Interviewer: A phenylalanine juts from a helix in the middle of the binding site on our target, structural protein ORF10 from Pseudomonas phage KPP10. Facing it is a helical minibinder of 67 residues.

The target sequence is: MAGRTSTYAPNQVTIVINHAASGISHTLTGFSEDSIVSVERLVDTFTEYVGADDTHTRVFNANSGARATVSLAQTSESNDVLTFLHEFDREAMSADGMFEMLIKDNSGRSLYFSDEAYIAVIPQGGFSNQMNTRDWVISMTNTTFQHGGNQKVSPATADTLTALGVNLDARWL

The starting binder is: SPEEMELRRLRRRMERMRRLFERRLREAREEGNELGAEQAQKMLEFGAESYPKMVRRIREKHRRLAQ

Co-folded model of the target and the binder:
């Protein structure tokens, strides 16, 4: 149940990034030829505390996490966007370093949306001519699935989704 | 003002990023790393293109708050 993974060939998924602080909107392109895009939900439902009187209390974590793992060709322009956002995040003093991320399968049956996504693992690149791919791990916090939540999609993200032909339920707006 | 403070923070952040990518560009050229040089140049171009948009967004935000 926890850690559920959705795995896609690159042509079966659309991944959109929208960084409100900079106004950058980008659809990931240029996936590696044999890559697999995976989305794994990570849920840590409770955290336990022991009080001074040895009382155990569970704190419910309402936020759900997901992790998107993507492999891009080294020539993909998406590497440039992700590199820029990562460096912006390293310089940020606030949530301005995080971005919105939507993952939609091409059947339209499921969506993952986060308004607090960030790059967790950058590609391990040593020598340029030895690695054809750049592997990115993107952490999606406060992630919602198509069926619920009180999540809002920014106007910029809504405009981008409209351009891609994605119809959003009013609860996403 | 809050607007001036936010614009100052943006300016500092973008200047640091510009210096980083300029350094990466120089290092890549010295090493003959053509792919690294191309990426660094694209980062500089992307920052230059995005900066005016970021400034306009900040100014518009504060104009709306003043109304």
């Amino acid at each position: 149940m926890a850690g559920r993974t959705s795995t896609y060939a690159p042509n079966q998924v659309t991944i959109v990034i929208n960084h409100a602080a900079s106004g950058i909107s980008h659809t990931l392109t240029g996936f590696s030829e044999d890559s697999i895009v995976s989305v794994e939900r990570l849920v840590d439902t409770f955290t336990e505390y022991v009080g001074a009187d040895d009382t155990h209390t569970r704190v419910f974590n309402a936020n759900s996490g997901a992790r998107a793992t993507v492999s891009l060709a080294q020539t993909s322009e998406s590497n440039d966007v992700l590199t820029f956002l990562h460096e912006f995040d390293r310089e940020a003093m606030s949530a301005d370093g995080m971005f919105e991320m939507l993952i939609k399968d091409n059947s339209g049956r499921s969506l993952y949306f986060s308004d607090e996504a960030y790059i967790a693992v950058i590609p391990q690149g040593g020598f340029s001519n030895q690695m054809n791919t750049r592997d990115w791990v993107i952490s999606m916090t406060n992630t919602t699935f198509q069926h619920g939540g009180n999540q809002k999609v920014s106007p910029a993200t809504a405009d981008t989704l409209t351009a891609l032909g994605v119809n959003l339920d009013a609860r996403w707006l | 003002s809050p607007e001036e403070m936010e614009l100052r923070r943006l300016r500092r952040r973008m200047e640091r990023m510009r210096r980083l990518f300029e350094r990466r560009l120089r290092e890549a050229r010295e090493e003959g790393n053509e792919l690294g040089a191309e990426q660094a140049q694209k980062m500089l171009e992307f920052g230059a293109e995005s900066y005016p948009k970021m400034v306009r967004r900040i100014r518009e935000k504060h104009r709306r708050l003043a109304q």

How do they meet around that residue?

Designer: The complexes are computer models, so every structure and binding outcome here is predicted, not measured. That phenylalanine is the target's Phe84. The binder's first helix lies along target Phe84, Glu87, Phe88 and Glu91, while its second covers Asp80, Thr83 and Phe84 and reaches the target loop around Ala20.

Interviewer: Binder Lys42, on the second helix, rests against target Asp80. What is the verdict on K42Y?

Designer: Detrimental, by prediction, so Lys42 stays. The candidate has no reliable placement on the target. A flexible, positive side chain probably suits that acidic neighbour better than a bulky ring does.

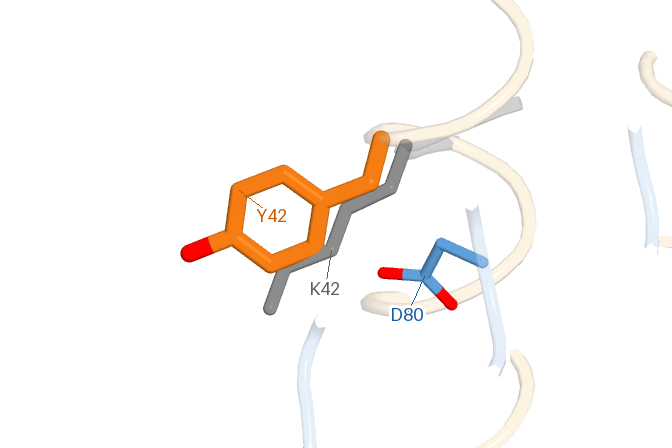
K42Y beside target Asp80, with the old side chain gray, the new one orange and the target's residues blue. Here and below, any dashes link polar atoms that lie close in one sampled model; the text counts only contacts that most of the models share.

Interviewer: Binder Phe46 touches target Ile24 and Phe84, Lys53 grazes Ser22, and Arg57 hydrogen-bonds to the Ala20 backbone. Do F46L, K53Q and R57G together leave affinity intact?

Designer: No, predicted affinity drops, and none is kept. The new contacts are uncertain. Glycine cannot make arginine's side-chain bond and may loosen the helix, but any of the three could be responsible.

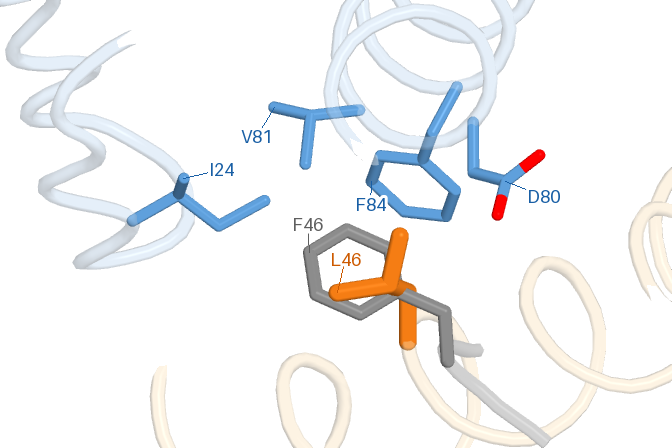
F46L with target Ile24, Asp80, Val81 and Phe84.

Interviewer: F46I alone replaces that same ring against target Ile24 and Phe84. Claim: this candidate and the starting design bind about equally. True or false?

Designer: False; it is predicted to bind far better and becomes the best design so far. Binder Ile46 sits against target Asp80 and Phe84. Isoleucine is still hydrophobic but smaller, which may let the helices fit together more closely.

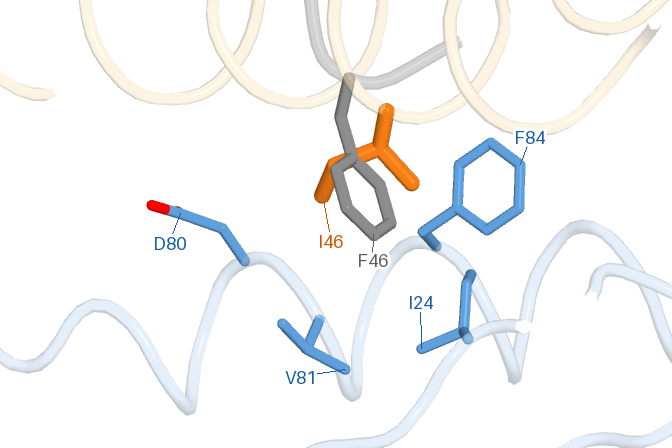
F46I with target Ile24, Asp80, Val81 and Phe84.

Interviewer: Binder Glu38 has no lasting partner, Gln39 hydrogen-bonds to target Thr83, and Arg57 now touches target Ala21 and forms a salt bridge with Asp96. Is the candidate with E38R, Q39H and R57L predicted to be an improvement?

Designer: No, a large step backward, and it is set aside. No dependable complex emerges, so contacts cannot say whether the charge reversal, another substitution or their combination is at fault.

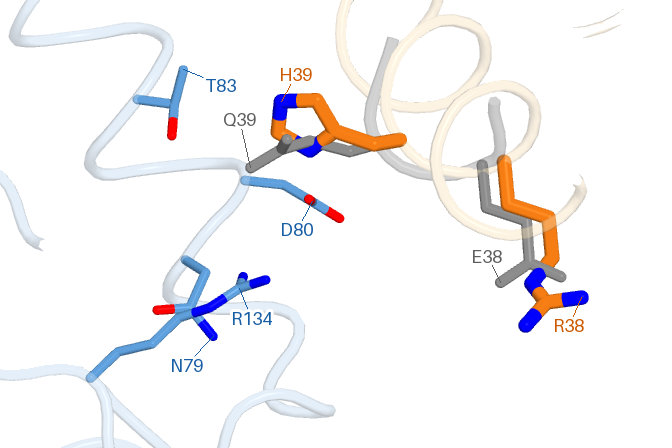
Q39H and E38R with target Asn79, Asp80, Thr83 and Arg134.

Interviewer: Binder Met17 lies across target Phe84, Glu87, Phe88 and Glu91. Binder Leu35 meets target Gln74, and Ile46 meets Asp80 and Phe84. What is the net effect of M17S, L35N and I46V?

Designer: A large net loss in predicted binding, so all three are dropped. Where the binder sits becomes unclear. Each substitution removes hydrophobic surface, and together they may leave too little to hold it.

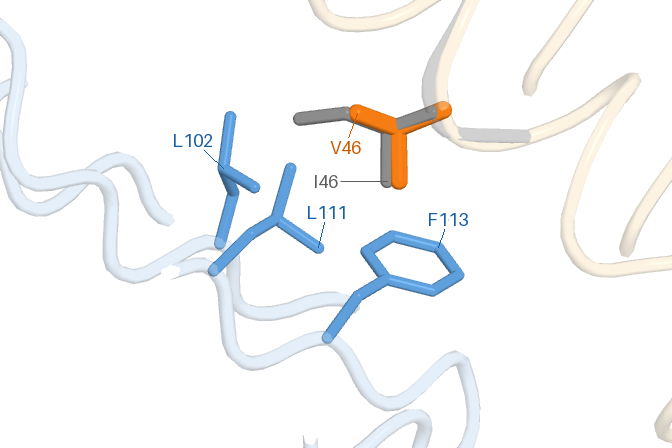
I46V with target Leu102, Leu111 and Phe113, the old binder laid onto the new pose.

Interviewer: On the first helix, binder Glu6 sits near target Asp96, negative beside negative. Does E6H compromise binding?

Designer: Probably yes, in the prediction, so Glu6 stays. Histidine removes the repulsion but finds no steady partner. Elsewhere, binder Phe21 and Asn33 reach target Phe127 and Asn129 respectively, while Arg57 leaves target Ala21. These shifts do not clearly explain the result.

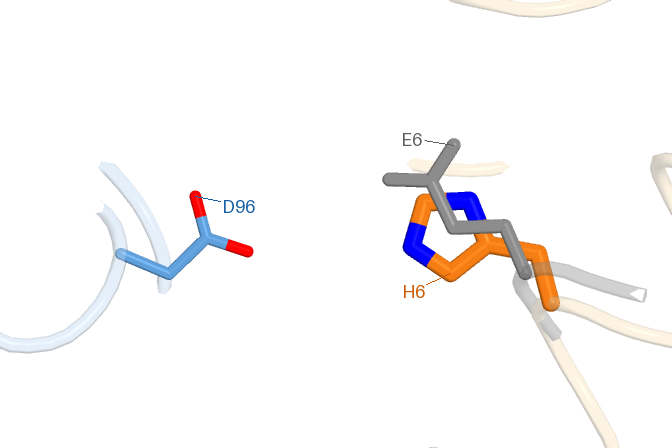
E6H with target Asp96.

Interviewer: Further along that helix, binder Arg13 leans on target Phe88, Glu91 and Ala92. Verdict on R13I?

Designer: Beneficial for predicted binding, making this the best design so far. Ile13 keeps the same neighbours, although binder Met17 loses target Glu91 and Arg57 loses Ala21. A compact hydrocarbon plausibly suits the target's Phe88 ring and Ala92 methyl group.

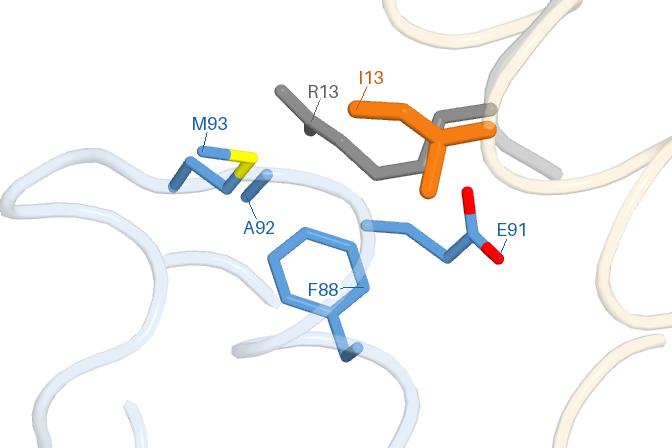
R13I with target Phe88, Glu91, Ala92 and Met93.

Interviewer: Binder Met17 now touches target Phe84, Glu87 and Phe88. Does M17L leave affinity intact?

Designer: Yes, predicted affinity is about the same, and Met17 stays. Leucine covers those residues and adds target Glu91, with some contacts rearranging elsewhere. Either medium-sized hydrophobic side chain seems able to cover the two rings.

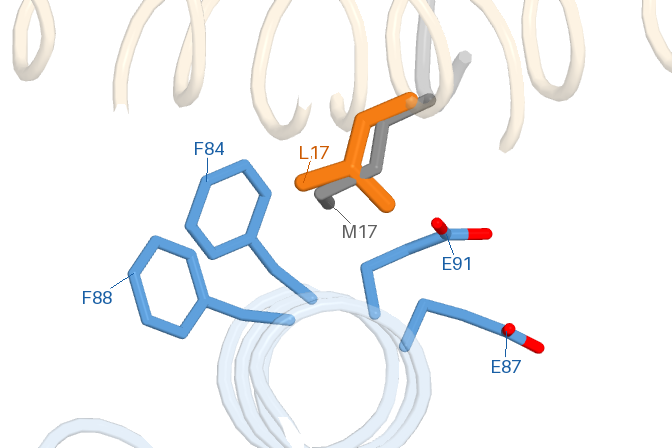
M17L with target Phe84, Glu87, Phe88 and Glu91.

Interviewer: Binder Ile46 presses on target Asp80 and Phe84. Claim: the I46K candidate and the best design so far bind about equally. True or false?

Designer: False; it is predicted to bind far worse, and Ile46 remains. No convincing bound arrangement appears. Lysine could in principle pair with Asp80, but burying its charge beside Phe84 probably costs more than that would repay.

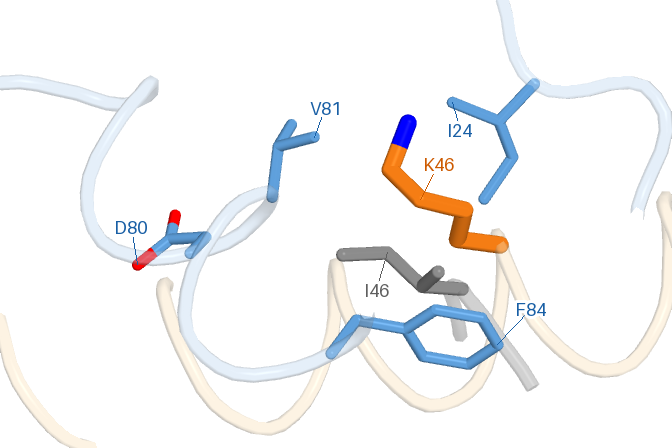
I46K with target Ile24, Asp80, Val81 and Phe84.

Interviewer: Early in the second helix, binder Leu35 touches target Gln74 and Asn129. Is L35H expected to be an improvement?

Designer: No, roughly equal, so Leu35 stays. Histidine keeps Asn129 and lets go of Gln74. These polar target loops appear to accept either a polar or a nonpolar neighbour.

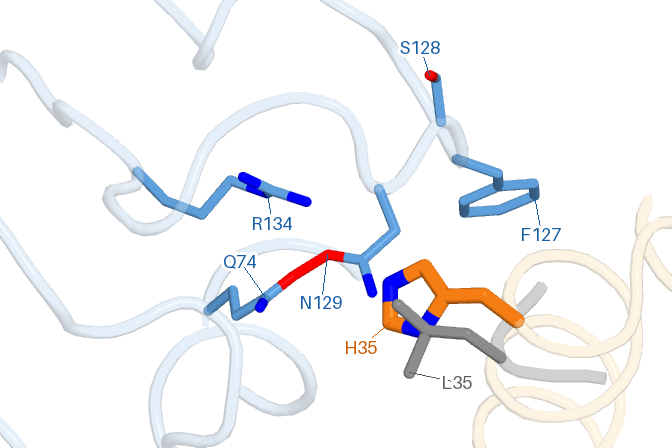
L35H with target Gln74, Phe127, Ser128, Asn129 and Arg134.

Interviewer: Binder Arg24, on the first helix, only brushes target Phe127. What is the net effect of R24F?

Designer: A net loss in computed binding, so Arg24 stays. The new ring does settle against Phe127, but binder Arg16 loses its packing against target Glu91, and Met54 against Phe84. Despite other added contacts, engaging the edge may unsettle the centre.

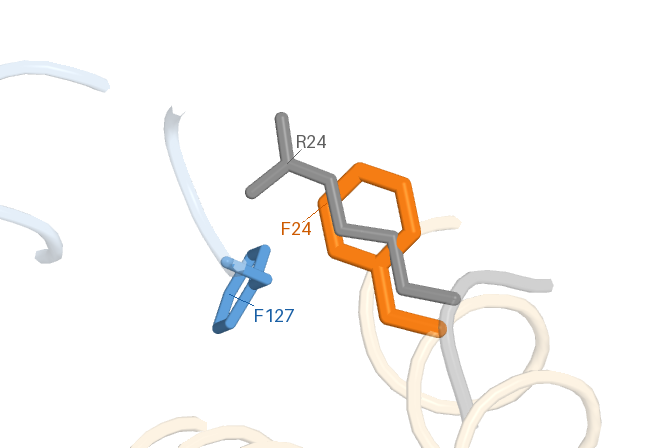
R24F with target Phe127.

Interviewer: On the second helix, binder Met43 nestles among target Asp80, Thr83 and Phe84. Does M43Y compromise binding?

Designer: Yes, severely in the prediction, and it is not kept. The complex is too uncertain to show new contacts. A rigid ring with a hydroxyl tip is probably too large for this space between the helices.

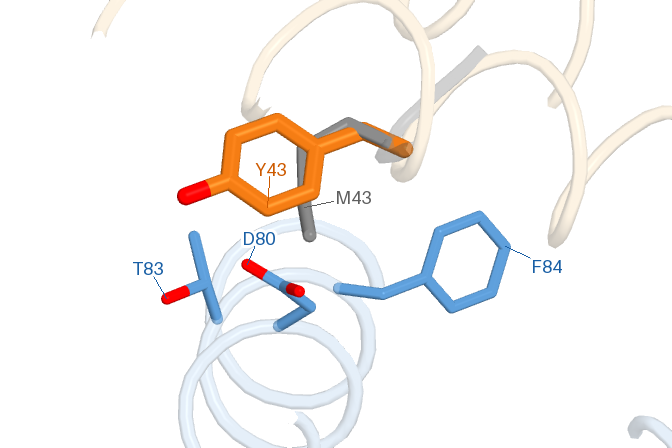
M43Y with target Asp80, Thr83 and Phe84.

Interviewer: Binder Ile13 touches target Phe88, Glu91 and Ala92. Binder Met54 touches target Ser22, Phe84 and Phe88, and Arg57 hydrogen-bonds to the Ala20 backbone. Verdict on I13N, M54L and R57Q together?

Designer: Strongly detrimental to predicted binding, so none carries forward. The binder finds no well-defined position. Making one neighbour of Phe88 polar while reshaping another may spoil the hydrophobic patch, though the effects cannot be separated.

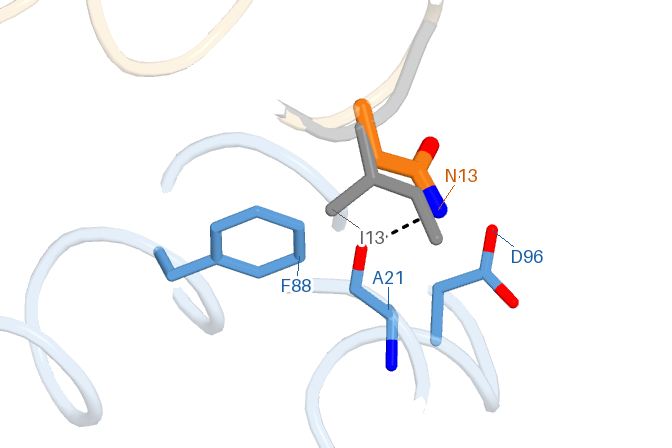
I13N with target Ala21, Phe88 and Asp96, the old binder laid onto the new pose.

Interviewer: Binder Ile13 and Arg57 have those same partners, and Met43 lies against target Asp80, Thr83 and Phe84. Do I13R, M43L and R57L leave affinity intact?

Designer: Predicted affinity actually rises greatly, giving a new best design so far. Arg13 keeps isoleucine's partners, Leu43 keeps methionine's and adds target Phe127, and Leu57 merely skims target Ala20 through Gly23. Binder Met14 and Phe21 also gain contact with target Phe84. Leucine at 43 may seat the helices better, but the credit belongs to the set.

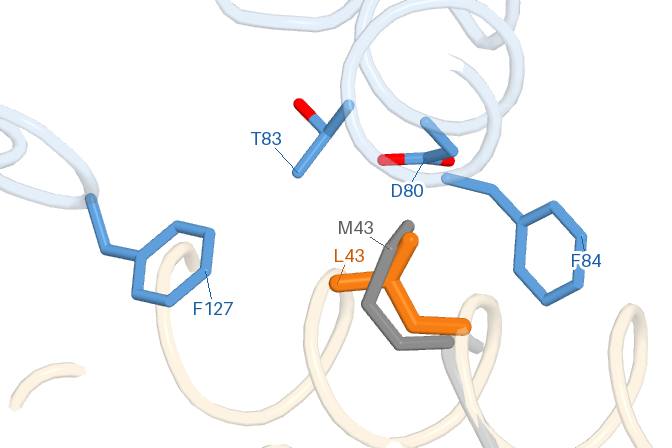
M43L with target Asp80, Thr83, Phe84 and Phe127.

Interviewer: Binder Arg13 and Met17 together cover target Phe84, Glu87, Phe88, Glu91 and Ala92, while Leu35 touches target Gln74 and Asn129. Claim: with R13I, M17L and L35Q, binding stays about equal. True or false?

Designer: True, as modelled, so the set is not adopted. Ile13 and Leu17 cover the same surface, and Gln35 hydrogen-bonds to target Gln74. The earlier advantage of Ile13 may depend on its surroundings, or be offset by the other substitutions.

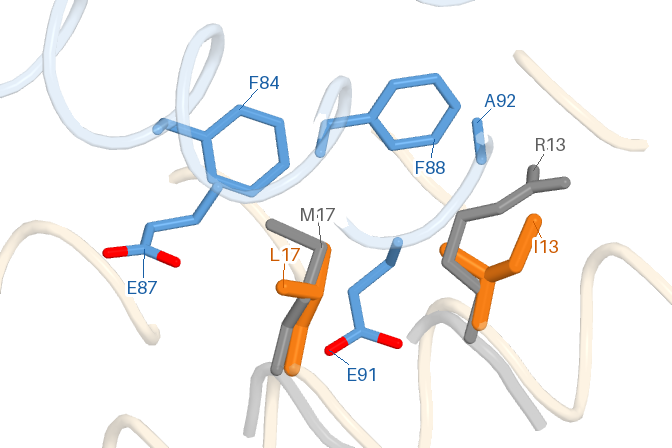
M17L and R13I with target Phe84, Glu87, Phe88, Glu91 and Ala92.

Interviewer: Binder Gln39 now hydrogen-bonds to target Asp80 and touches Phe127, and binder Lys42 rests on Asp80. Is Q39H with K42R predicted to be an improvement?

Designer: Yes, a slight one, and both join the best design so far. His39 retains glutamine's contacts and also lies against target Asp80 and Thr83, while Arg42 stays on Asp80. Histidine may add packing without sacrificing the hydrogen bond, though arginine could contribute too. Like R57L, Q39H appears in both a losing and a winning combination.

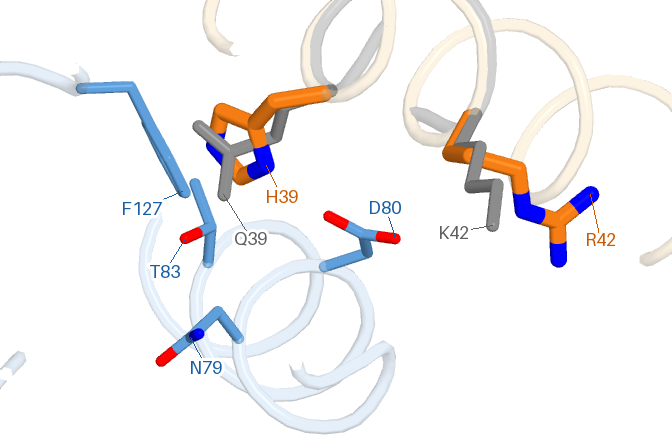
Q39H and K42R with target Asn79, Asp80, Thr83 and Phe127.

Interviewer: In this design, binder Arg24 forms a salt bridge with target Glu87. What is the net effect of R24N?

Designer: Essentially none on predicted binding, so Arg24 stays. Asparagine makes no lasting contact, but binder Arg13 gains a salt bridge to target Asp96 and a hydrogen bond to the Phe88 backbone. These may compensate, or the original bridge may be worth little.

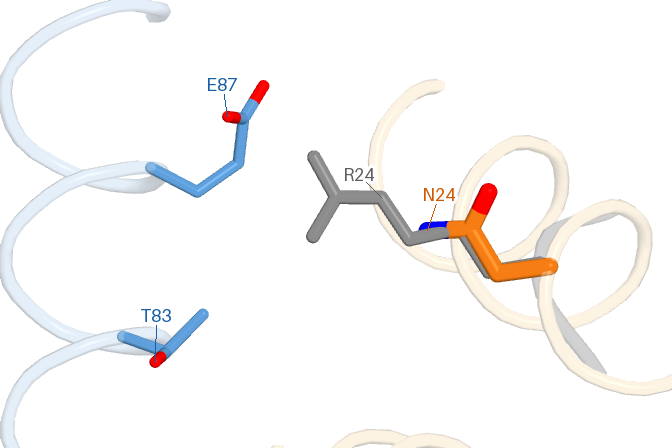
R24N with target Thr83 and Glu87.

Interviewer: Binder Leu43 sits against target Asp80, Thr83 and Phe84, and Lys53 against target Gly23. Do L43T and K53Q compromise binding?

Designer: Yes, the predicted loss is large, and both are discarded. There is no trustworthy placement to inspect. Threonine is short, polar and less comfortable in a helix, so it may underfill the space, although K53Q cannot be cleared.

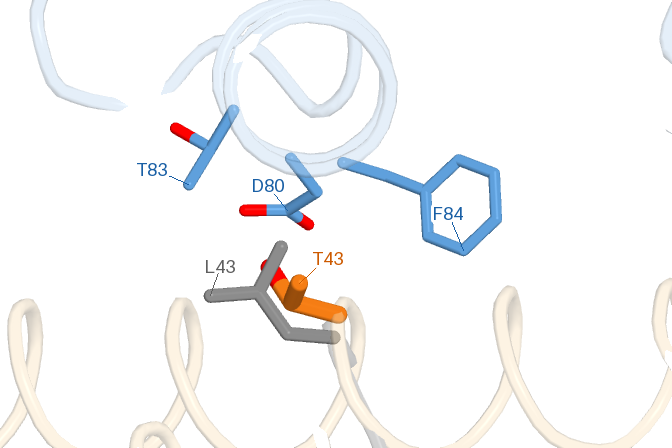
L43T with target Asp80, Thr83 and Phe84.

Interviewer: Binder Arg42 touches target Asp80, and Gly47, on the same binder helix, hardly reaches target Phe84. Verdict on R42N with G47I?

Designer: Slightly detrimental, by prediction, so neither is kept. Asn42 touches and hydrogen-bonds to Asp80, and Ile47 meets Phe84. However, binder Met14 and Phe21 lose Phe84, and Ile46 loses target Val81. The added bulk may wedge them away, or the missing positive charge may matter.

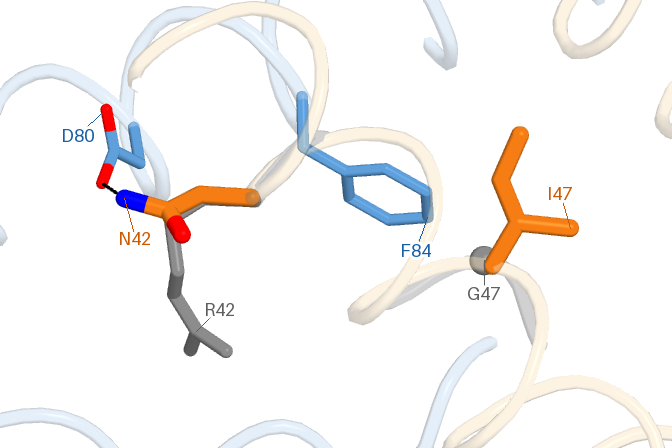
R42N and G47I with target Asp80 and Phe84.

Interviewer: Which candidate is best overall?

Designer: The one carrying Q39H, K42R, M43L, F46I and R57L, with position 13 back at arginine. It is predicted to bind far better than the start, and its interface is modelled with confidence.

Its sequence is: SPEEMELRRLRRRMERMRRLFERRLREAREEGNELGAEHAQRLLEIGAESYPKMVRLIREKHRRLAQ

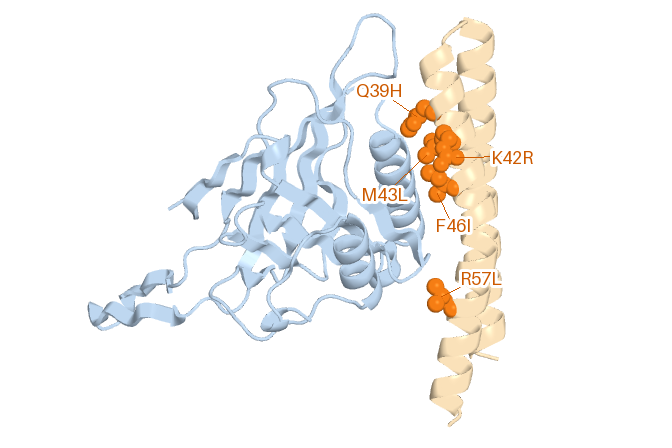
The whole final complex, target pale blue and binder pale orange, with side chains that differ from the start as orange spheres.

Interviewer: What does this target want from a binder?

Designer: The predictions favor close hydrophobic cover over target Phe84 and Phe88, supplied by binder Met14, Met17, Phe21, Leu43, Ile46 and Met54. The clearest single preference is isoleucine at 46, over phenylalanine or lysine. Leucine looks suitable at 43, though its support comes from a combination, and 17 accepts methionine or leucine. Position 13 can cover target Phe88 and Ala92 with isoleucine or arginine.

Around target Asp80, they favor a hydrogen-bonding side chain at binder 39 and probably a positive one at 42. The rim is more forgiving, with binder 35 accepting histidine and 24 accepting asparagine.

They argue against tyrosine at binder 42 or 43, phenylalanine at 24, and combinations that put small polar residues at 13, 17 or 43. An added contact is no guarantee of better predicted binding, especially when existing packing on target Phe84 is lost along the way.